Engineer: The target is a HEAT repeat domain-containing protein from Bacteroidota, possibly just one domain of it. The site is a patch of helices and adjoining loops, and the binder is an antibody Fv.

Target sequence: MKQKIYLSLTDNDIKALKAFVETKGSDDLKSLLKLQIEKEDQDSYIRHNAYLALSDMSGFKTEDFNDNSHLTYDLGLRLYHKRALKNYFQKIVNDLKSEKLITVKECENLEKVKDCLELIKSKL

Starting Fv: VH: QVQLVQSGAEVKKPGASVKVSCKAFGYTFTDYEIHWVRQAPGQGLEWVGWIDPEEGVPNYAQKFQGRVTMTRDTSISTAYMELSRLRSDDTAVYYCARQGDGDSEETLAYWGQGTMVTVSS VL: DIQMTQSPSSVSASVGDRVTIACQASQSVNDFLNWYQQRPGKAPQLLIYKATSLHSGVPSRFSGSGSGTDFTLTINSLQPEDFATYYCQQMKGGSSTFGGGTKLEIK

The two are predicted to dock like this:
Amino acid sequence: MKQKIYLSLTDNDIKALKAFVETKGSDDLKSLLKLQIEKEDQDSYIRHNAYLALSDMSGFKTEDFNDNSHLTYDLGLRLYHKRALKNYFQKIVNDLKSEKLITVKECENLEKVKDCLELIKSKL
Amino acid sequence: QVQLVQSGAEVKKPGASVKVSCKAFGYTFTDYEIHWVRQAPGQGLEWVGWIDPEEGVPNYAQKFQGRVTMTRDTSISTAYMELSRLRSDDTAVYYCARQGDGDSEETLAYWGQGTMVTVSS
Amino acid sequence: DIQMTQSPSSVSASVGDRVTIACQASQSVNDFLNWYQQRPGKAPQLLIYKATSLHSGVPSRFSGSGSGTDFTLTINSLQPEDFATYYCQQMKGGSSTFGGGTKLEIK
Repeated sequence: MKQKIYLSLTDNDIKALKAFVETKGSDDLKSLLKLQIEKEDQDSYIRHNAYLALSDMSGFKTEDFNDNSHLTYDLGLRLYHKRALKNYFQKIVNDLKSEKLITVKECENLEKVKDCLELIKSKL
Repeated sequence: QVQLVQSGAEVKKPGASVKVSCKAFGYTFTDYEIHWVRQAPGQGLEWVGWIDPEEGVPNYAQKFQGRVTMTRDTSISTAYMELSRLRSDDTAVYYCARQGDGDSEETLAYWGQGTMVTVSS
Repeated sequence: DIQMTQSPSSVSASVGDRVTIACQASQSVNDFLNWYQQRPGKAPQLLIYKATSLHSGVPSRFSGSGSGTDFTLTINSLQPEDFATYYCQQMKGGSSTFGGGTKLEIK
């Protein structure tokens, strides 16, 4: 049974679909499901190691803060502490086999714990 | 040619307040942290807190919470530290200090001359 | 707050001697560790930052070592101007603290 599906895709979605070269049928679905599972595993790795990095830098235990905690007002991290997080977060990106770089400026602009997670994810 | 110039010596009675000023020269005042450090006669250095002069947001050592207020006036490039409910063991030289440049930002690289505050009955 | 313990509290030495001063943190401060020199009647002056880096204009006879909790300031071949009080300072996290100081006196 063939079905026609119409999707509005970004330029990035089109690039991802081009990576699925002329594969047909259930192979395409398997690839999409595998990508979703890999993202969930990545998210767990990012969260765990980002919390360890913030705990090490701030002196707070990982159970004492959450995604909504403010790096400065709750964790006491000043601008030069945020810059130093670049190395911690770059290690996480490298561990996940990405060569994309985290910049010092991007780290300076971090405000909340969730922004750290989003920054790391953006480099994968 | 970074320079921090502090207000003159003060003599206060117990229970009073003191406000020390720190005027900055030779750099953009709002770009750098200002820290306050005190030293009782014959004693070591004691960190009091710091202020972000751009945002006006202070952070205080736990010992001084509730007694210290750090402010600034960006129009005259001046930081202030006010200590209330003074007692004799607050007698000290009070320094302002600016963070270092570049690679040394996590330091106190530039110091004012100090302000002697004497608390006596 | 992170407690900083300096030892010894004082040391007597002669010109030309080698002196070491220790600083211990109650928990890791990574390399957010500074050393200051204070001569009598003067404001402190930065010597070493990031545990090991010499501040501009500081003579090479000064060196810092360590990371985490245990740090050392070393002064090789003491000069007359080196007789002063030395402080370590941690700058990690929300609060800063100084060590109690080490007074270096002429023998």

Analyst: Every structure and outcome here is computed, and none comes from an assay. H: and L: mark the binder's heavy and light chains, target residues have no prefix, and numbering runs sequentially along each chain. Each variant is compared with the parent sequence, meaning the best design so far.

Engineer: In CDR-L3, the backbone of L:G93 hydrogen-bonds to R78 and H81. Would L:G93E hurt how the binder sticks?

Analyst: Yes, it's predicted to hurt. The variant has no reliable placement on the target, so its contacts are unknown. A backbone this close to the target may leave little room for a side chain.

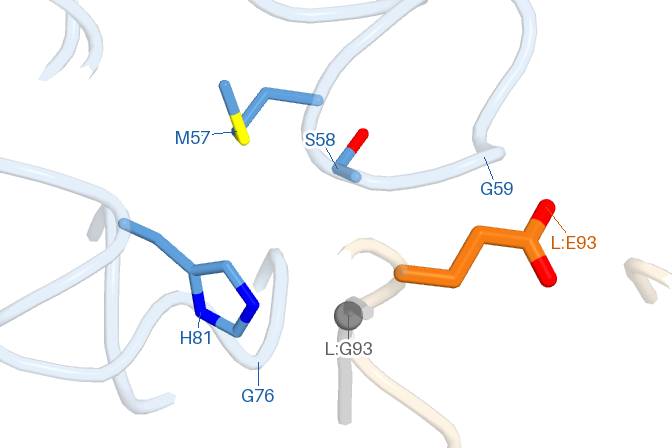
L:G93E is shown with the old residue in gray, the new one in orange, and target M57, S58, G76 and H81 in blue. These views use one predicted model apiece and draw its polar contacts as dashes; a bond that most other predictions lack is treated as absent in the text.

Engineer: H:E105 in CDR-H3 rests against Y80 and forms a salt bridge with R83. Is H:E105R expected to enhance or reduce affinity?

Analyst: It's expected to reduce it, and no dependable bound structure emerges. Reversing the charge probably replaces attraction to R83 with repulsion.

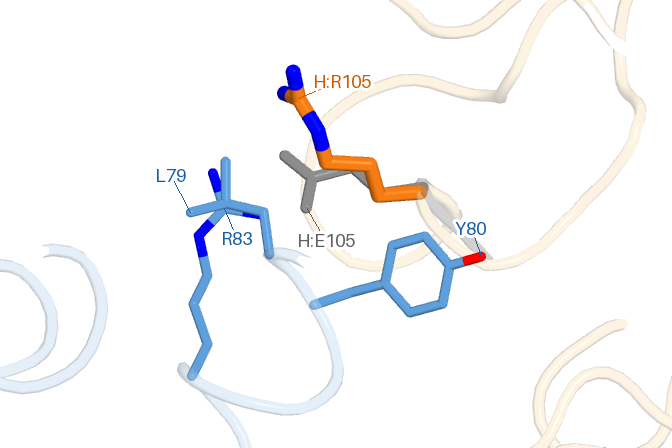
H:E105R is overlaid on the parent's pose beside target L79, Y80 and R83.

Engineer: L:G94 in CDR-L3 only grazes G76 and R78. Does L:G94Y strengthen binding?

Analyst: Yes, predicted binding strengthens, and this variant becomes the parent sequence. The tyrosine lies against F60 and G76, and its backbone hydrogen-bonds to the backbone of S58. Either the packing or that bond could account for the gain.

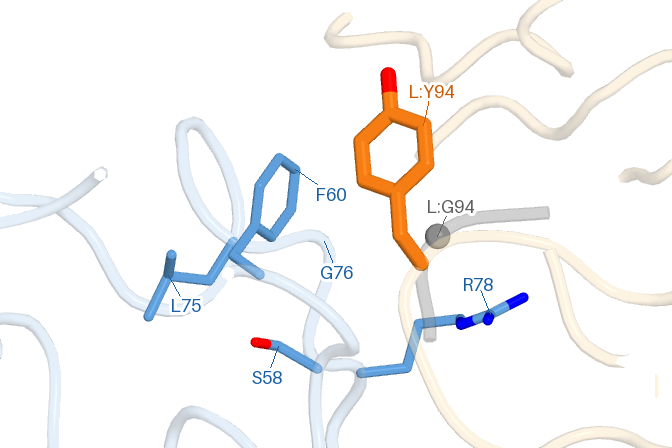
L:G94Y is shown with target S58, F60, G76 and R78.

Engineer: H:D52 in CDR-H2 makes marginal contact with Y73. In which direction does H:D52I push binding?

Analyst: Nowhere much, by prediction, so the aspartate stays. Isoleucine only brushes T72 and Y73, which suggests too little of it is buried for its hydrophobicity to pay off.

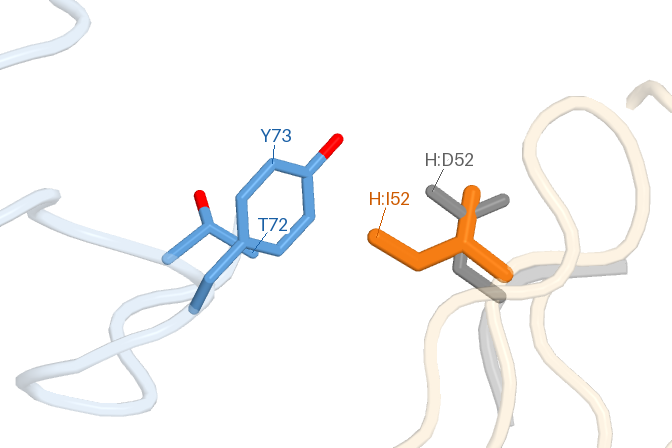
H:D52I appears beside target T72 and Y73.

Engineer: L:K92 in CDR-L3 packs against D56 and M57, with a salt bridge to D56 and a hydrogen bond to that residue's backbone. Would L:K92R hurt?

Analyst: Yes, it's predicted to hurt badly, leaving no trustworthy pose. Arginine keeps the positive charge, so the likely trouble is shape: its broad guanidinium group may not fit where lysine's compact amine does.

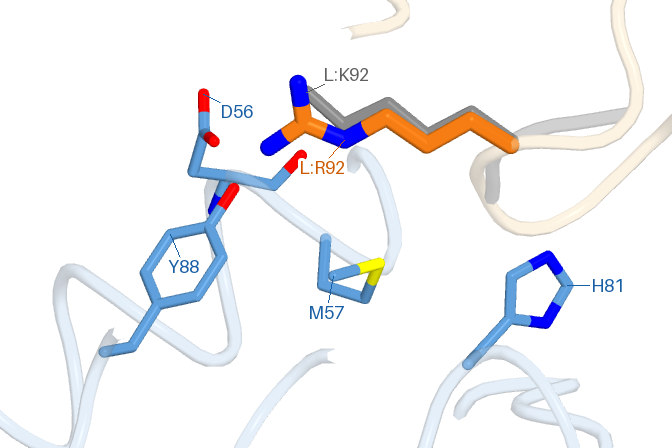
L:K92R is overlaid on the parent's pose near target D56, M57, H81 and Y88.

Engineer: L:K92F puts an aromatic ring in place of that lysine against D56 and M57. Should that enhance or reduce affinity?

Analyst: A large reduction is expected, with the binding geometry unresolved. Phenylalanine could in principle pack against methionine, but it offers D56 neither a charge nor a side-chain hydrogen bond, which plausibly explains the loss.

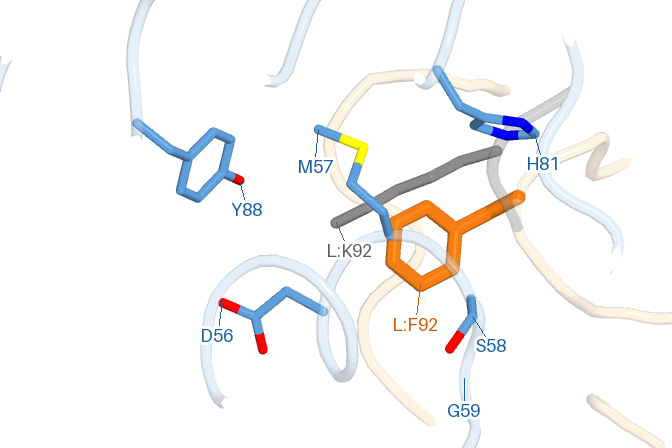
L:K92F is shown with target D56, M57, S58 and H81.

Engineer: L:Y94 touches F60 and G76 and pairs with S58 backbone to backbone. Does L:Y94S strengthen binding?

Analyst: No, modelled binding stays about the same, and the parent sequence keeps tyrosine. Serine loses F60 but retains the S58 bond and the G76 contact. The advantage over glycine therefore seems to come less from the ring than from a better-set backbone.

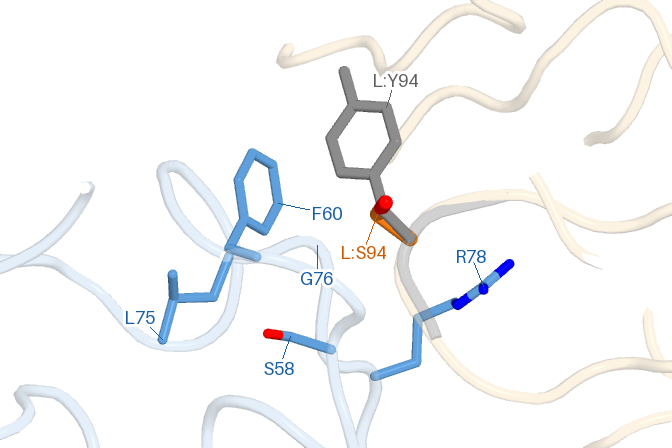
L:Y94S appears with target S58, F60, G76 and R78.

Engineer: In this parent sequence, the L:G93 backbone bonds to the M57 backbone as well as to R78 and H81. Which way does L:G93R push binding?

Analyst: Steeply downward in the prediction, and no convincing complex forms. A long arginine probably crowds the spot where the loop makes those backbone bonds.

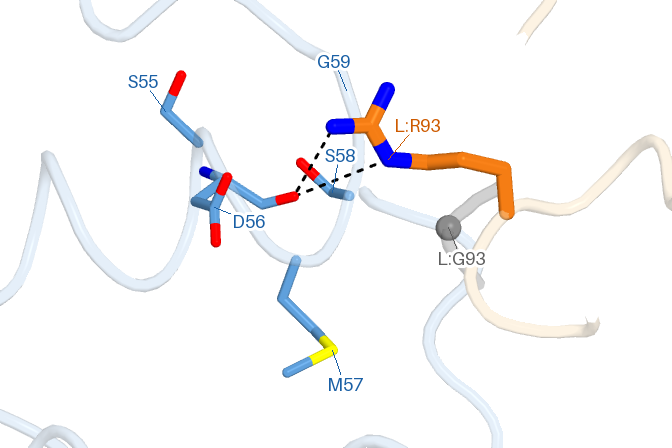
L:G93R is shown beside the target stretch from S55 to G59.

Engineer: L:M91, also in CDR-L3, hydrogen-bonds to H81 through its backbone. Would L:M91Y hurt?

Analyst: Yes, it's predicted to hurt a great deal, and the pose becomes uncertain. Tyrosine has the same backbone groups, so I suspect its rigid ring cannot fit the space that flexible methionine occupies.

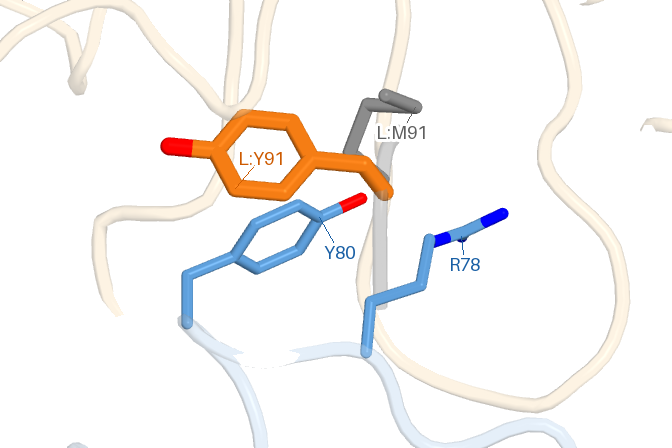
L:M91Y appears beside target R78 and Y80.

Engineer: Back at L:K92, with its bonds to D56 and packing against M57, is L:K92V expected to enhance or reduce affinity?

Analyst: It's expected to reduce it sharply, with no reliable contacts to read. Valine is short and uncharged. Taken with arginine and phenylalanine, this suggests the position needs lysine's reach, charge and slim shape together.

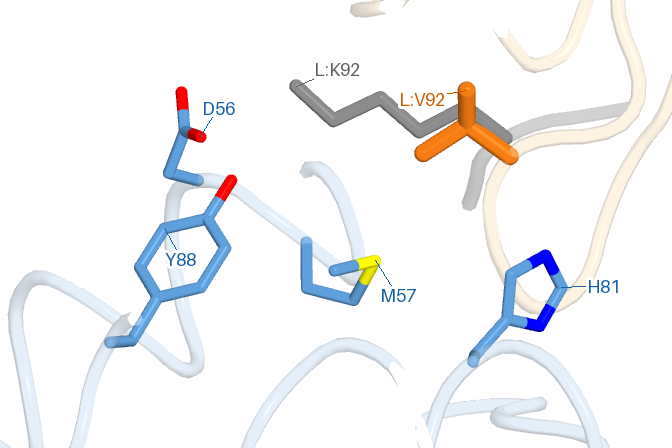
L:K92V is overlaid on the parent's pose near target D56, M57, H81 and Y88.

Engineer: H:E105 still contacts Y80 and pairs with R83. Does shortening it with H:E105D strengthen binding?

Analyst: Yes, computed binding is stronger, and the change joins the parent sequence. Aspartate keeps both the Y80 packing and the R83 salt bridge, so the contacts don't explain the gain. Perhaps the shorter acid gives up less freedom on binding.

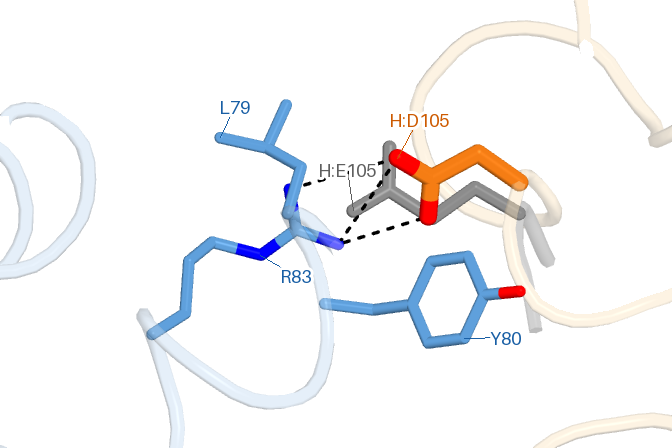
H:E105D is shown with target L79, Y80 and R83.

Engineer: L:G93L puts a hydrophobic side chain on the glycine whose backbone bonds to M57, R78 and H81. In which direction does that push binding?

Analyst: Far downward, as modelled. Leucine loses those bonds and only skims M57, S58, G59 and R78. Elsewhere, H:E33 trades its packing and its Y80 hydrogen bond for a salt bridge with R78, while L:M91 and L:K92 gain backbone bonds to Y80 and H81, respectively. The added bulk seems to shift the interface, and the new bonds don't compensate.

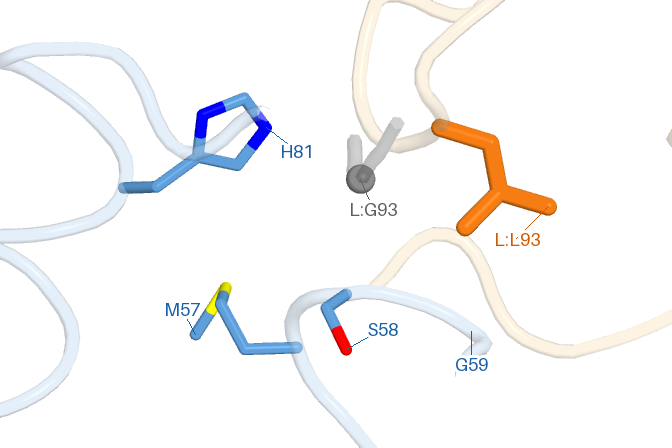
L:G93L appears with target M57, S58, G59 and H81.

Engineer: H:W50 in CDR-H2 lies against T72 and R78. Would H:W50Q hurt?

Analyst: Yes, a severe loss is predicted, and the binder can't be placed with confidence. Tryptophan offers a broad, flat face that suits an arginine, and glutamine is probably too small and flexible to support R78 that way.

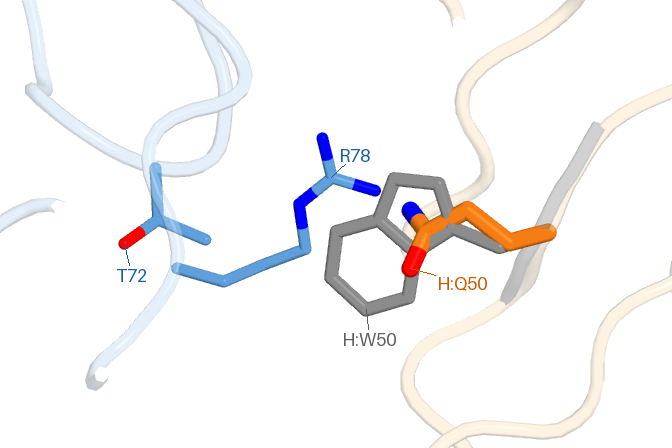
H:W50Q is overlaid on the parent's pose beside target T72 and R78.

Engineer: L:M91 now packs against Y80 besides making its backbone bond to H81. Is L:M91V likely to enhance or reduce affinity?

Analyst: It's expected to reduce it. Valine keeps both contacts and adds a backbone bond to Y80. Meanwhile, R78 gains a salt bridge with H:E33 and hydrogen bonds with H:H35 and the H:D105 backbone, but Y80 loses its contacts with H:E33 and H:D105. The heavy chain's hold on Y80 may be worth more than the added polar bonds.

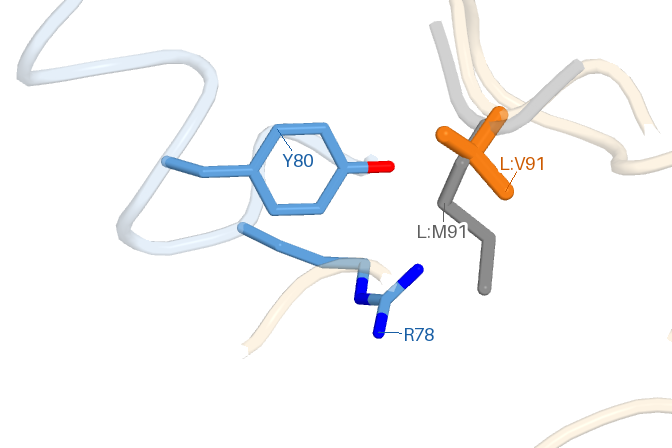
L:M91V is shown beside target R78 and Y80.

Engineer: H:D105 sits against Y80 and bridges to R83. Does H:D105W strengthen binding?

Analyst: No, predicted binding gets much weaker, with no credible pose. Tryptophan removes the charge and adds considerable bulk. Both acids outperform arginine and tryptophan here, which points to a need for a negative partner for R83.

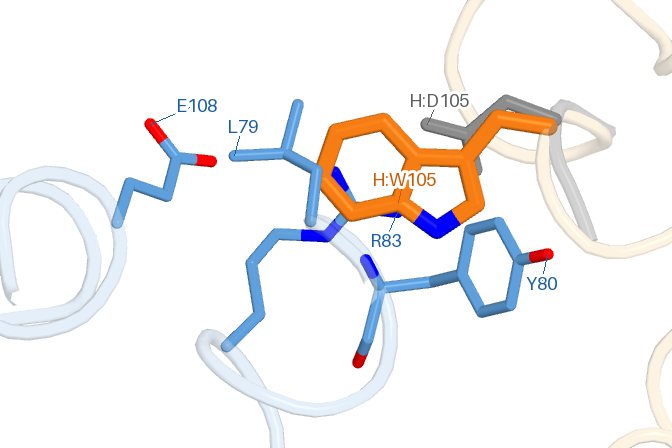
H:D105W is overlaid on the parent's pose near target L79, Y80, R83 and E108.

Engineer: L:N30 in CDR-L1 hydrogen-bonds to Y88. Which way does L:N30L push binding?

Analyst: Upward, by prediction, and the change is carried into the parent sequence. Leucine gives up the hydrogen bond and makes only glancing contact with M57 and Y88, which hardly explains the improvement. A nonpolar residue may simply shed water more cheaply beside those side chains.

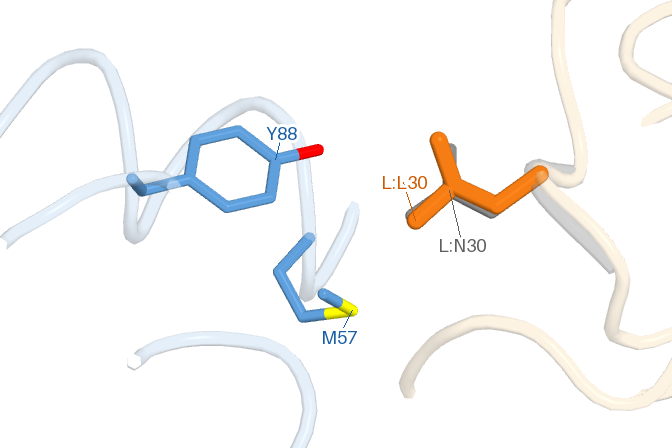
L:N30L appears beside target M57 and Y88.

Engineer: H:E33 in CDR-H1 packs against R78 and Y80 and hydrogen-bonds to Y80. Would H:E33D hurt?

Analyst: Yes, it's predicted to hurt badly. Aspartate forms a salt bridge with R78 but no longer engages Y80. H:W50 also loses T72, and L:G93 loses its backbone bond to R78. Glutamate's extra length is probably needed to reach Y80, so keeping the charge isn't enough.

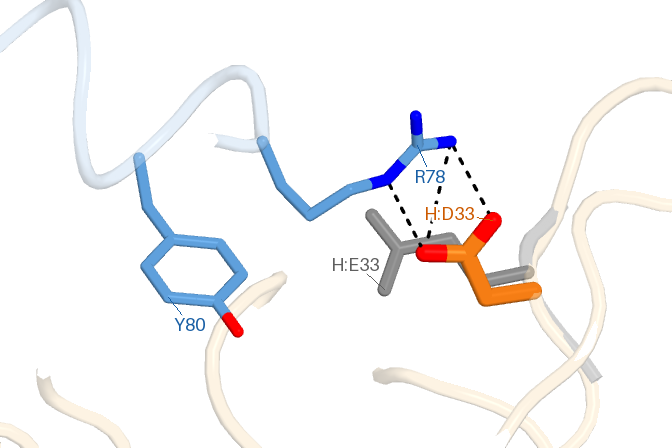
H:E33D is shown with target R78 and Y80.

Engineer: Which design comes out best overall?

Analyst: The one carrying L:G94Y, H:E105D and L:N30L. It is predicted to bind far better than the starting Fv, and its interface is modelled with confidence.

Its sequence: VH: QVQLVQSGAEVKKPGASVKVSCKAFGYTFTDYEIHWVRQAPGQGLEWVGWIDPEEGVPNYAQKFQGRVTMTRDTSISTAYMELSRLRSDDTAVYYCARQGDGDSDETLAYWGQGTMVTVSS VL: DIQMTQSPSSVSASVGDRVTIACQASQSVLDFLNWYQQRPGKAPQLLIYKATSLHSGVPSRFSGSGSGTDFTLTINSLQPEDFATYYCQQMKGYSSTFGGGTKLEIK

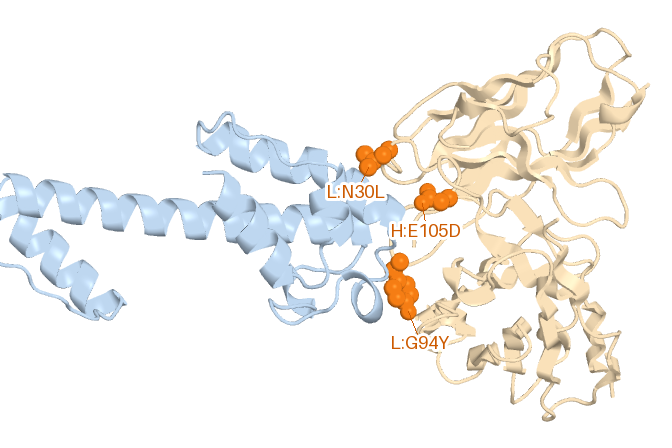
The whole final complex shows the target in pale blue and the binder in pale orange, with side chains that differ from the start as orange spheres.

Engineer: What does this target want from a binder, then?

Analyst: The predictions favor a CDR-L3 whose backbone lies close enough to bond with M57, S58, R78 and H81. That calls for glycine at L:93, lysine at L:92 to meet D56, and flexible methionine at L:91 beside Y80. Tyrosine and serine serve about equally at L:94, where glycine does less well.

On the heavy chain, they favor a firm hold around R78, Y80 and R83: tryptophan at H:50 against R78, glutamate at H:33 to reach Y80, and an acid at H:105, preferably aspartate, facing R83. At the edges, leucine is preferred to asparagine at L:30, and H:52 accepts aspartate or isoleucine.

They argue against adding a side chain at L:93, putting a ring or a branched residue at L:91, shrinking H:50, or removing the negative charge at H:105. Changes that look conservative also need care, since arginine at L:92 and aspartate at H:33 both carry large predicted losses. And avoid trading the heavy chain's Y80 contacts for a salt bridge to R78, because every variant showing that exchange is predicted to bind less well.